A binder for this site on the pyridoxamine 5'-phosphate oxidase N-terminal domain-containing protein from Actinomycetes faces two kinds of chemistry at once. Aromatic and aliphatic side chains offer surface to be buried, while nearby arginines carry positive charges that need either water or a polar partner. The problem is to cover the first without stranding the second.

The target sequence was: MDTEKLIAEGRAIIDRNCFMTLGTANADGEPWASPVYYVADGYGTFYWISSPEATQVRNIAARPQVGIVVFNSQQVPGSDEAVYMSATACELTGDELDRGLEIYLGKAPFSRGPEAFRPPGRYRAYRATVTGHFMLCPQASSEPCPEHGRVSDHRMAVSL

The starting binder, a 64-residue minibinder with two helices, was: SLSEQIEELEEKLDRLEEELEEVEANDDGSEENREEKESLGEKIIWVLQMIALLMVRKREQEQQ

Predicted starting complex, target first:
């Protein structure tokens, strides 16, 4: 297995996509999936925007642990190009909001300025800090994987 | 064209934001009001994200 090639592929997936699927859960563990337009800062920090009324926002406030997947839904079948992440998420306020908006609005060109993303504006900004990156093992098949001895699809931790 | 799609979404965004302002101005604290605000907020965020996506695609086309 060429670990550096896998790392480069994971980075390329994050660099080339603009939507991620964010998995959140409420206090009772009921799941919710939200597609969000993200801007990454490196590969360990992800920003997006939402509104305080959204379900994902209530879920993050109650339970900050989130799951994330980034993949190209237009790719050909049999291409297993995705990055899976575990993360903790929070709403940004104060200085962290100023920095997050500088990064986010620098790449996501909205017609709304930064004041729309703090009170009394209607939008808010969020950050996920990645706690683990994972990719499908490239050797996953009907044969035992030489690296992990598994015959089915499995994810392996990577350092992006 | 991407420019026309962006304009249509910006107009939709303006209308949704105005609608949400009206719902907020009439807030009676009810569950129905909360649900309406949530629904409009989610529509607004989705449209805003689509505008961003189309603007990036437009910039990429202009660079070719």
């Amino acid at each position: 297995m060429d670990t550096e090639k896998l790392i480069a592929e994971g980075r390329a997936i994050i660099d080339r996509n603009c939507f991620m699927t964010l998995g959140t859960a409420n206090a009772d563990g009921e799941p919710w999936a939200s597609p969000v337009y993200y801007v990454a800062d490196g590969y360990g920090t992800f920003y997006w925007i939402s509104s305080p009324e959204a379900t994902q926002v209530r879920n993050i406030a109650a339970r900050p642990q989130v799951g994330i997947v980034v993949f190209n839904s237009q790719q050909v079948p049999g291409s297993d190009e995705a990055v899976y992440m575990s993360a903790t998420a929070c709403e940004l306020t104060g200085d962290e909001l100023d920095r997050g908006l500088e990064i986010y609005l620098g790449k996501a060109p909205f017609s709304r300025g930064p004041e729309a993303f703090r009170p009394p504006g209607r939008y808010r900004a969020y950050r996920a800090t990645v706690t683990g990156h994972f990719m499908l093992c490239p050797q996953a098949s009907s044969e035992p994987c030489p690296e992990h001895g598994r015959v089915s699809d499995h994810r392996m931790a990577v350092s992006l | 064209s991407l420019s026309e799609q962006i304009e249509e979404l910006e107009e939709k965004l303006d209308r949704l934001e105005e609608e949400l302002e009206e719902v907020e101005a009439n807030d009676d604290g009810s569950e129905e009001n909360r649900e309406e605000k949530e629904s409009l907020g989610e529509k607004i965020i989705w449209v805003l994200q689509m505008i961003a996506l189309l603007m990036v695609r437009k910039r990429e086309q202009e660079q070719q």

All structures and outcomes described here were computed, and no affinity was measured.

In the starting model, the binder's first helix ran past target R112 and R122, presenting acidic residues interspersed with leucines. Its second helix lay against target F19, Y37, I49, F110 and Y123. Each candidate was made from the best design so far, the parent sequence, and was compared with it.

The first candidate was Q49E/Q61R, both in the second helix. Binder Q49 had packed against target F19, V36 and Y37 and hydrogen-bonded to the backbone of P35 and Y37, whereas Q61 had no steady contact. Predicted affinity increased, and this became the parent sequence. E49 retained the F19 and Y37 interactions but lost the others, and R61 made no lasting contact. The contacts do not explain the gain, and neither substitution can be credited alone.

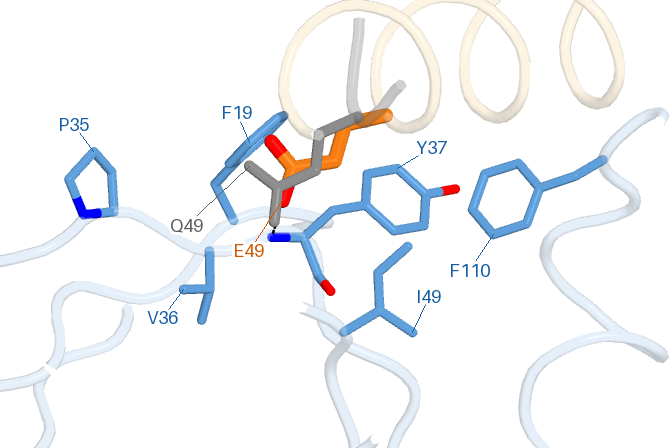
Q49E is shown near target F19, V36 and Y37, with the old side chain gray, the new one orange and target residues blue. Only one of the repeated predictions is pictured each time, with dashes for its possible hydrogen bonds; the description keeps to bonds found in a majority of the models.

In E38Q/I45V, the glutamate being replaced had touched target E53, hydrogen-bonded to T55 and formed a salt bridge with R58. Binder I45 had rested on target I49, S50, S51 and Y123. Predicted binding was essentially unchanged, so the parent stayed. Q38 kept only the E53 contact, while V45 reached all of the isoleucine's partners, suggesting that a smaller branched side chain could serve there.

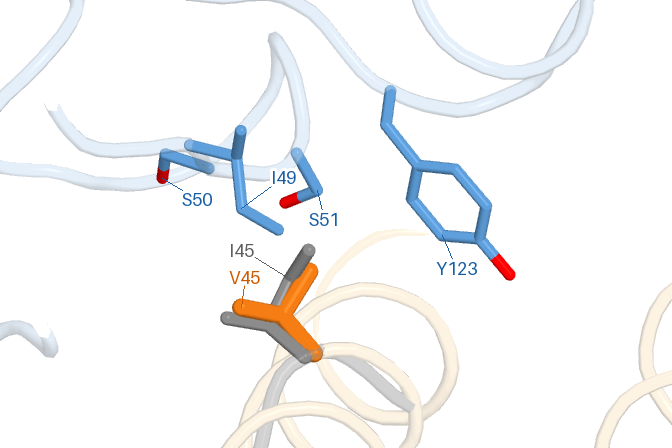
I45V is shown with target I49, S50, S51 and Y123.

L13D/E17Y/L20Q/E49F altered both helices. Binder L13 and L20 had lain against target R112 and R122, respectively, E17 had bonded to R112 and Y123, and E49 to the Y37 backbone. The combination was predicted to impair binding severely. D13 gained a salt bridge to R112, Q20 still touched R122, and both new rings found packing partners, but the polar bonds from positions 17 and 49 disappeared. Added packing may have been poor compensation for those bonds.

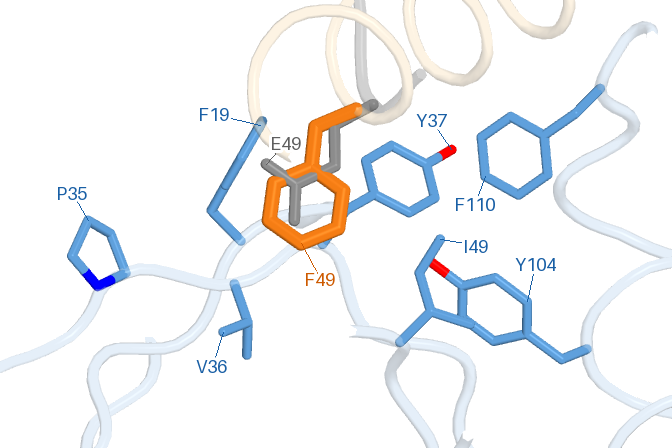
E49F is shown among target residues including F19, V36, Y37 and I49.

The next candidate was L48K/E49Q. Binder L48 had nestled among target I49, F110 and Y123, next to E49 on target F19 and Y37. These substitutions were computed to be strongly unfavorable, and no reliable bound arrangement emerged. Since glutamine had occupied position 49 in the starting complex, the lysine was the likelier cause: burying a charge among nonpolar groups costs it its hydration.

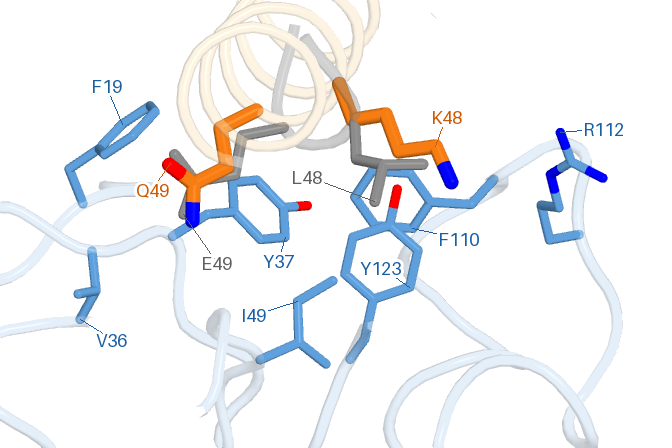
L48K and E49Q are shown near target F19, Y37, I49, F110 and Y123.

L13I/I45P changed the leucine on target R112 and the isoleucine on the target's I49–S51 strand. Predicted affinity fell sharply, and the binder could not be placed with confidence. Proline lacks the amide hydrogen needed within a helix and probably distorted the second one, although the substitution at position 13 may also have contributed.

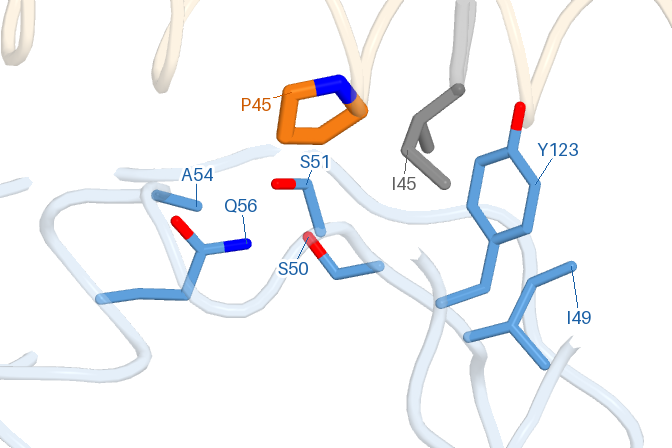
I45P is shown with target I49, S50, S51 and Y123.

In L13Y/E17Q/E21Y/E38S, binder L13 and E17 had both engaged target R112, E21 had only grazed R122, and E38 had paired with R58. The set was expected to hurt binding greatly, and the model settled on no dependable docking geometry. Removing three acidic residues while adding bulky rings plausibly spoiled the fit to the arginines.

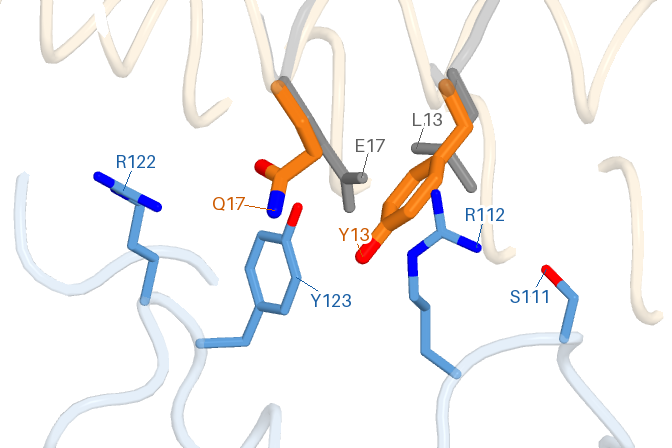
L13Y and E17Q, laid onto the parent's pose, are shown near target R112, R122 and Y123.

L48M/M55K involved two residues of the second helix, the leucine among target I49, F110 and Y123 and a methionine at the fringe of target P109. The pair was predicted to improve binding and was carried forward. M48 contacted target F110, R112 and Y123, while K55 settled against P109, as did binder A52 and V56. A flexible nonpolar side chain at 48 and closer packing along this target loop could each have helped.

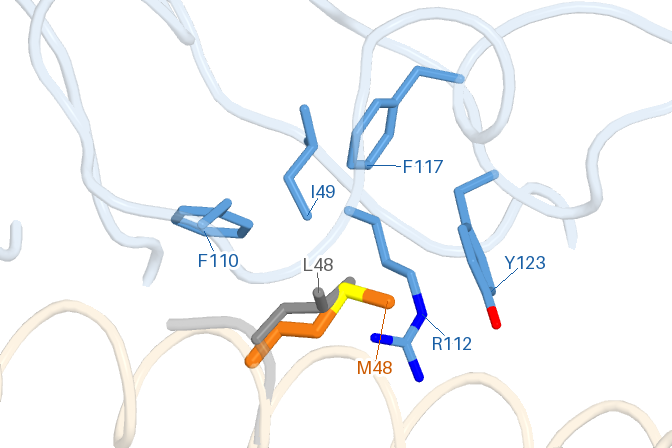
L48M is shown among target I49, F110, R112, F117 and Y123.

D14N/E62D replaced an aspartate that formed a salt bridge with target R112 and a glutamate with no steady partner. Predicted affinity held level, and the parent was retained. N14 hydrogen-bonded to the same arginine, so a neutral acceptor appeared sufficient at this position.

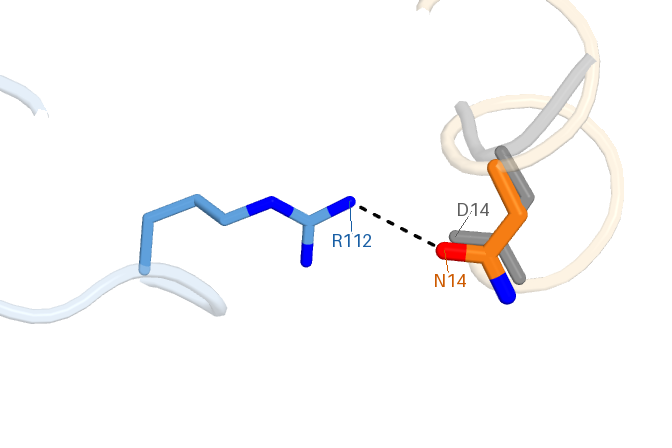
D14N is shown beside target R112.

The candidate L13F/E17W/E21A/V56A changed binder L13 and E17 at target R112, E21 at the edge of R122, and V56 on P109. Computed binding deteriorated greatly, leaving no trustworthy model of the complex. Aromatic rings can stack on arginine, but here they may have crowded it, and tryptophan could not reproduce the salt bridge of E17. The alanines may have added to the loss.

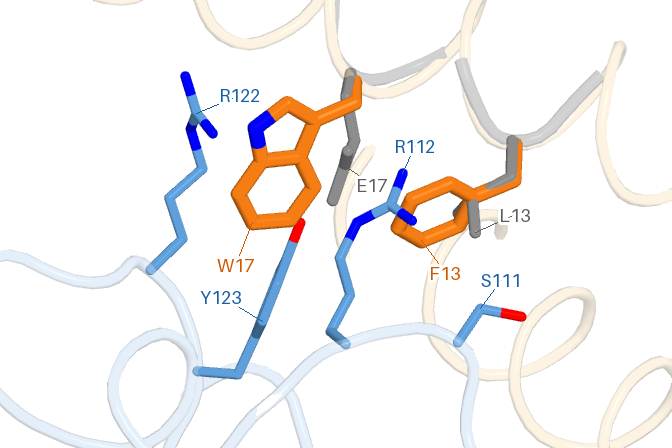
L13F and E17W, laid onto the parent's pose, are shown near target R112, R122 and Y123.

L13A/E21D shortened the leucine on target R112 and the glutamate that skimmed R122. Predicted affinity decreased. D21 acquired a salt bridge to R122, but A13 scarcely reached R112, and binder M48 lost contact with target Y123. The leucine's packing against the arginine may have been worth more than the new ion pair.

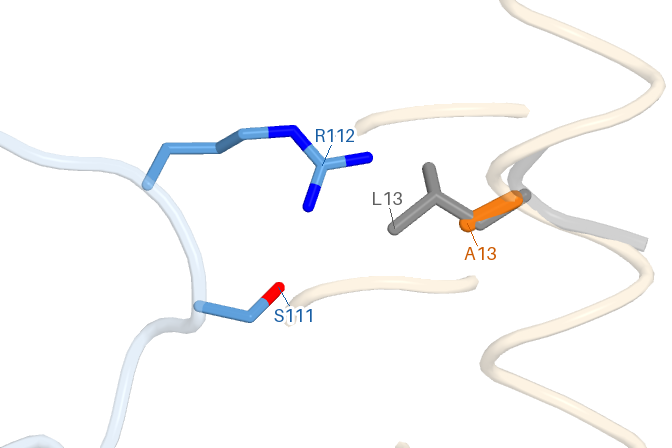
L13A is shown with target S111 and R112.

E10R/E49K reversed two charges. Binder E10 had hydrogen-bonded to target S111, and E49 to the backbone of target Y37. The result was computed to be highly unfavorable, with no convincing bound pose. An arginine at 10 could be repelled by target R112, and lysine cannot accept a backbone hydrogen bond as glutamate can, so either might have been responsible.

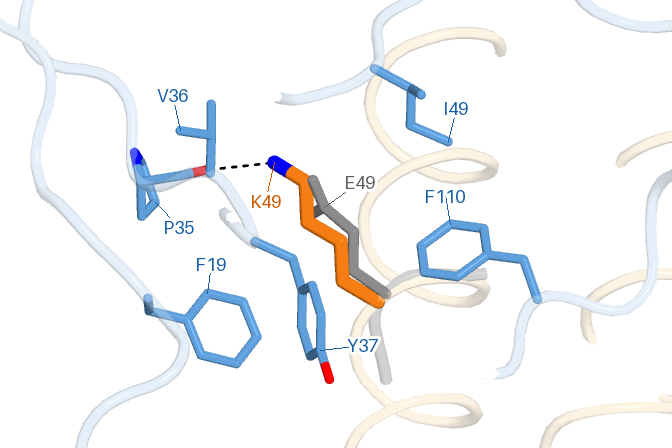
E49K is shown among target residues including F19, Y37 and F110.

Four substitutions were combined in R34A/E38Q/V47T/R59A. Binder R34 had sat close to the like charge of target R58, with which E38 formed a salt bridge. V47 had no steady contact, and R59 lay on target P109. Together they were expected to help, and the candidate became the parent sequence. Q38 hydrogen-bonded to target T55 and the E53 backbone, while A34, T47 and A59 made no lasting contacts. Elsewhere, binder W46 reached target F19 and E49 reached F110. Relief of the repulsion at R58 was a plausible contributor, particularly as E38Q had brought no gain in the earlier pair, but it was not tested alone.

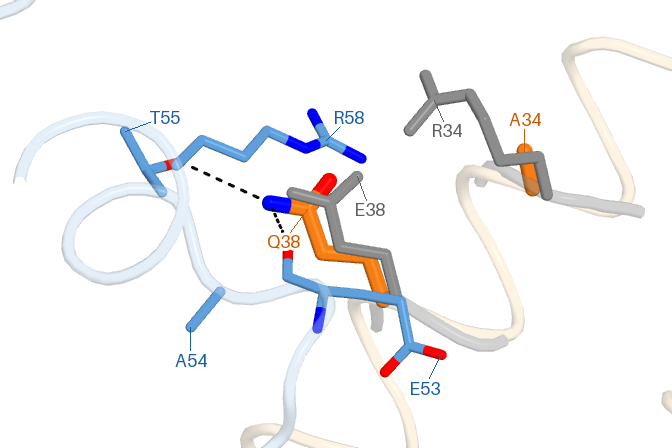
R34A and E38Q are shown with target E53, A54, T55 and R58.

E21D/R57K altered a glutamate that brushed target R122 and an arginine without a steady partner. There was no appreciable change in predicted binding, and the parent stood. D21 again formed a salt bridge with R122, to no evident benefit. Its tolerance here pointed to L13A as the likelier source of the loss in L13A/E21D.

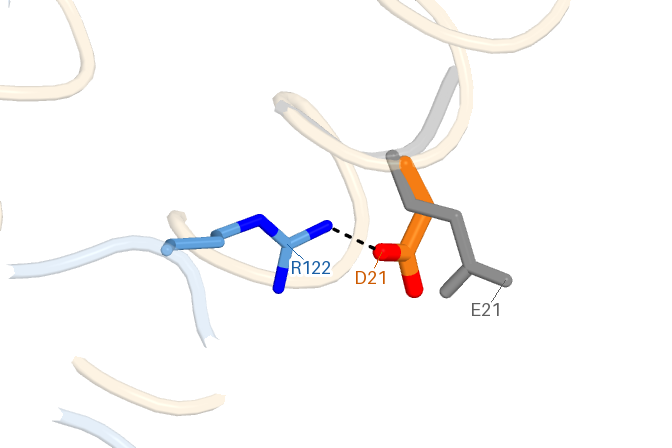
E21D is shown beside target R122.

In E36A/I45V, binder E36 had no regular contact, and I45 lay on target I49, S50, S51 and Y123. The pair was computed to be neutral and was not kept. Valine once more preserved the isoleucine's contacts, supporting the view that either residue fitted this surface.

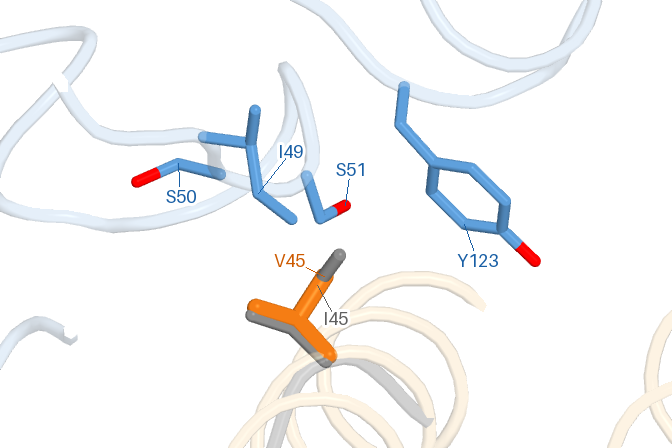
I45V is shown against target I49, S50, S51 and Y123.

G41N/I44L/W46F/L53Y ran along the second helix. Binder G41 had just reached target S51, while I44, W46 and L53 had packed against target Y123, F19 and C18, respectively. A large decrease in predicted affinity followed. N41 pressed on S51 and Y53 stayed on C18, but L44 made only glancing contacts and F46 lost F19. The hydrogen bond from binder Q38 to target T55 also vanished. The altered side-chain shapes may have shifted the helix in its seat.

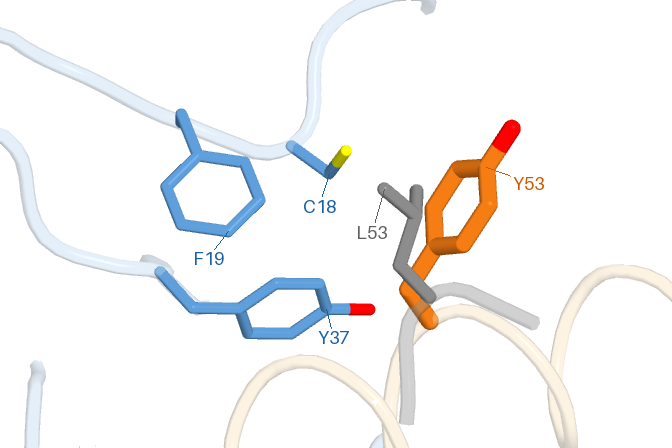
L53Y is shown with target C18, F19 and Y37.

In D14N/N33S/K43Q/I44A, only binder D14, on target R112, and I44, on target Y123, had made steady contacts. Predicted affinity stayed about the same, as did the parent sequence. N14 hydrogen-bonded to R112, and A44 still touched Y123. Position 44 apparently did not require a large side chain.

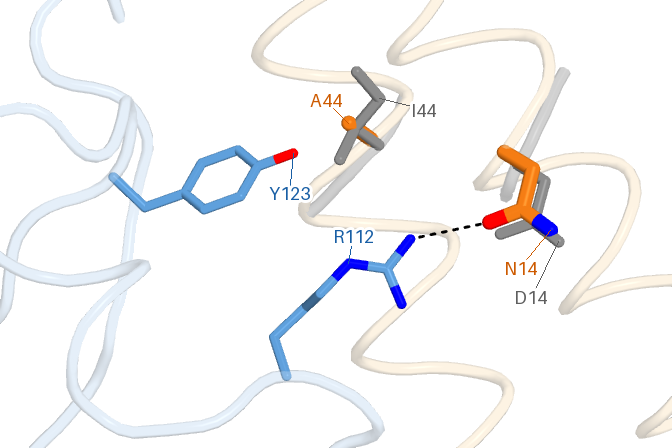
D14N and I44A are shown with target R112 and Y123.

E10M/E24K replaced acidic residues at opposite ends of the first helix's contact face. Binder E10 had hydrogen-bonded to target S111, and E24 had formed a salt bridge with R122. This was predicted to impair binding substantially. M10 hardly met S111, and K24 put a positive charge beside R122. Although binder E21 now paired with that arginine, several contacts of the second helix were lost. Repulsion and the missing hydrogen bond were both plausible causes.

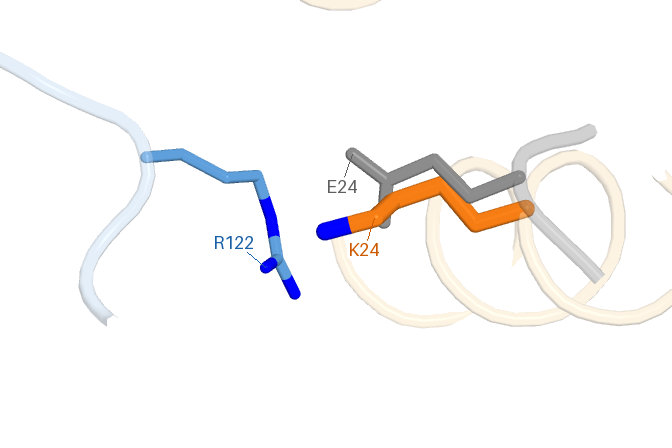
E24K is shown beside target R122.

D14N/E18Q converted two acids to amides. Binder D14 had paired with target R112, while E18 had no steady contact. The substitutions were expected neither to help nor to hurt, and were not adopted. N14 again supplied a hydrogen bond, suggesting that some negative charge could be spared if R112 kept its polar partners.

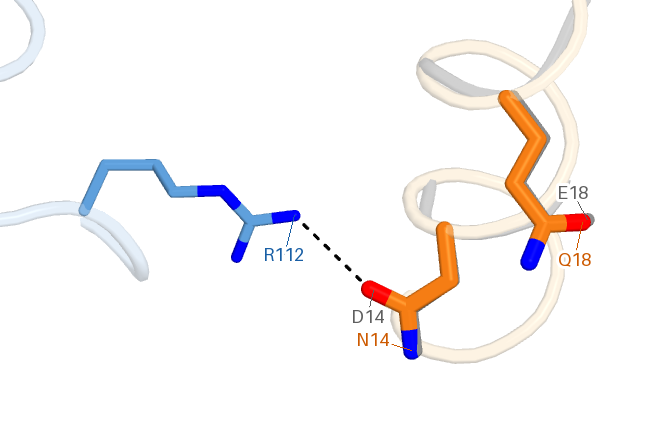
D14N and E18Q are shown with target R112.

M48Y/K55F introduced aromatic rings where binder M48 had contacted target F110, R112 and Y123 and K55 had lain on P109. Predicted affinity decreased. Y48 touched target I49 and F110 and hydrogen-bonded to Y104, but no longer met R112 or Y123, while F55 remained on P109. Binder Q38, W46 and E49 each lost an interaction, suggesting that the rigid rings were accommodated at the expense of the rest of the helix.

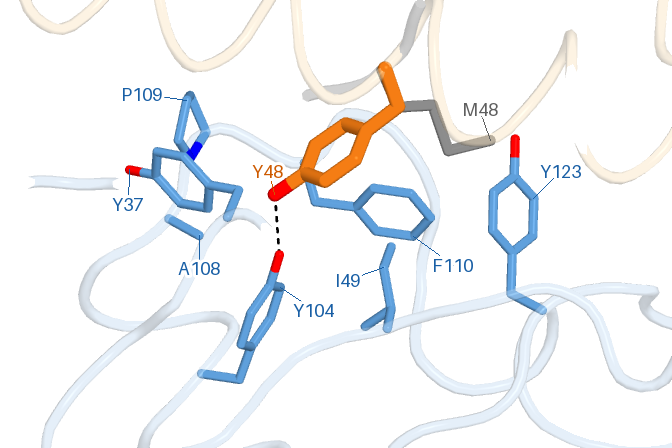
M48Y is shown among target residues including I49, Y104, F110 and Y123.

The best design overall therefore came from the R34A/E38Q/V47T/R59A candidate and also carried Q49E/Q61R and L48M/M55K. Its interface was modelled with confidence, and its predicted binding was far better than that of the starting design.

Its sequence was: SLSEQIEELEEKLDRLEEELEEVEANDDGSEENAEEKQSLGEKIIWTMEMIALLKVRKAEREQQ

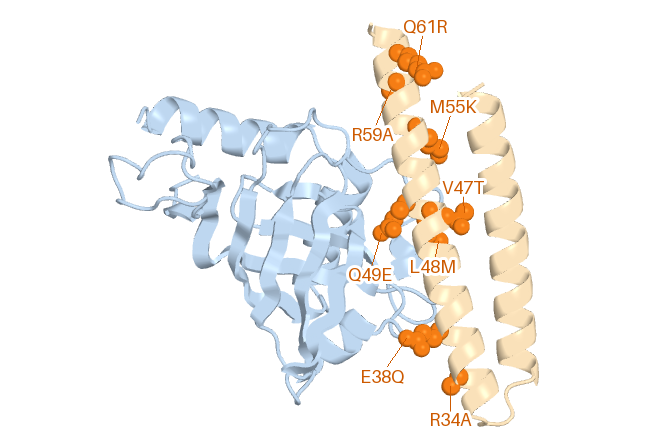
The whole final complex is shown with the target pale blue, the binder pale orange and the side chains that differ from the start as orange spheres.

For this target, the predictions favored a first helix that met R112 and R122 with both acidic and aliphatic groups: glutamates at binder positions 17 and 24, leucines at 13 and 20, and a glutamate at 10 for target S111. Position 14 accepted aspartate or asparagine, and an extra salt bridge from 21 offered no apparent advantage.

On the second helix, they favored isoleucine or valine at 45, methionine at 48 against target F110 and Y123, and glutamate at 49 to bond with the target's Y37 backbone. Binder W46 and L53 covered target F19 and C18, while A52, K55 and V56 lined target P109. Neutral residues at 34 and 38 suited the region around target T55 and R58.

Because substitutions came in groups, these preferences remain inferences. The predictions argued against positive charge near the target's arginines or at binder positions 48 and 49, proline within the second helix, alanine at 13, and aromatic replacements at 13, 17, 48 or 49.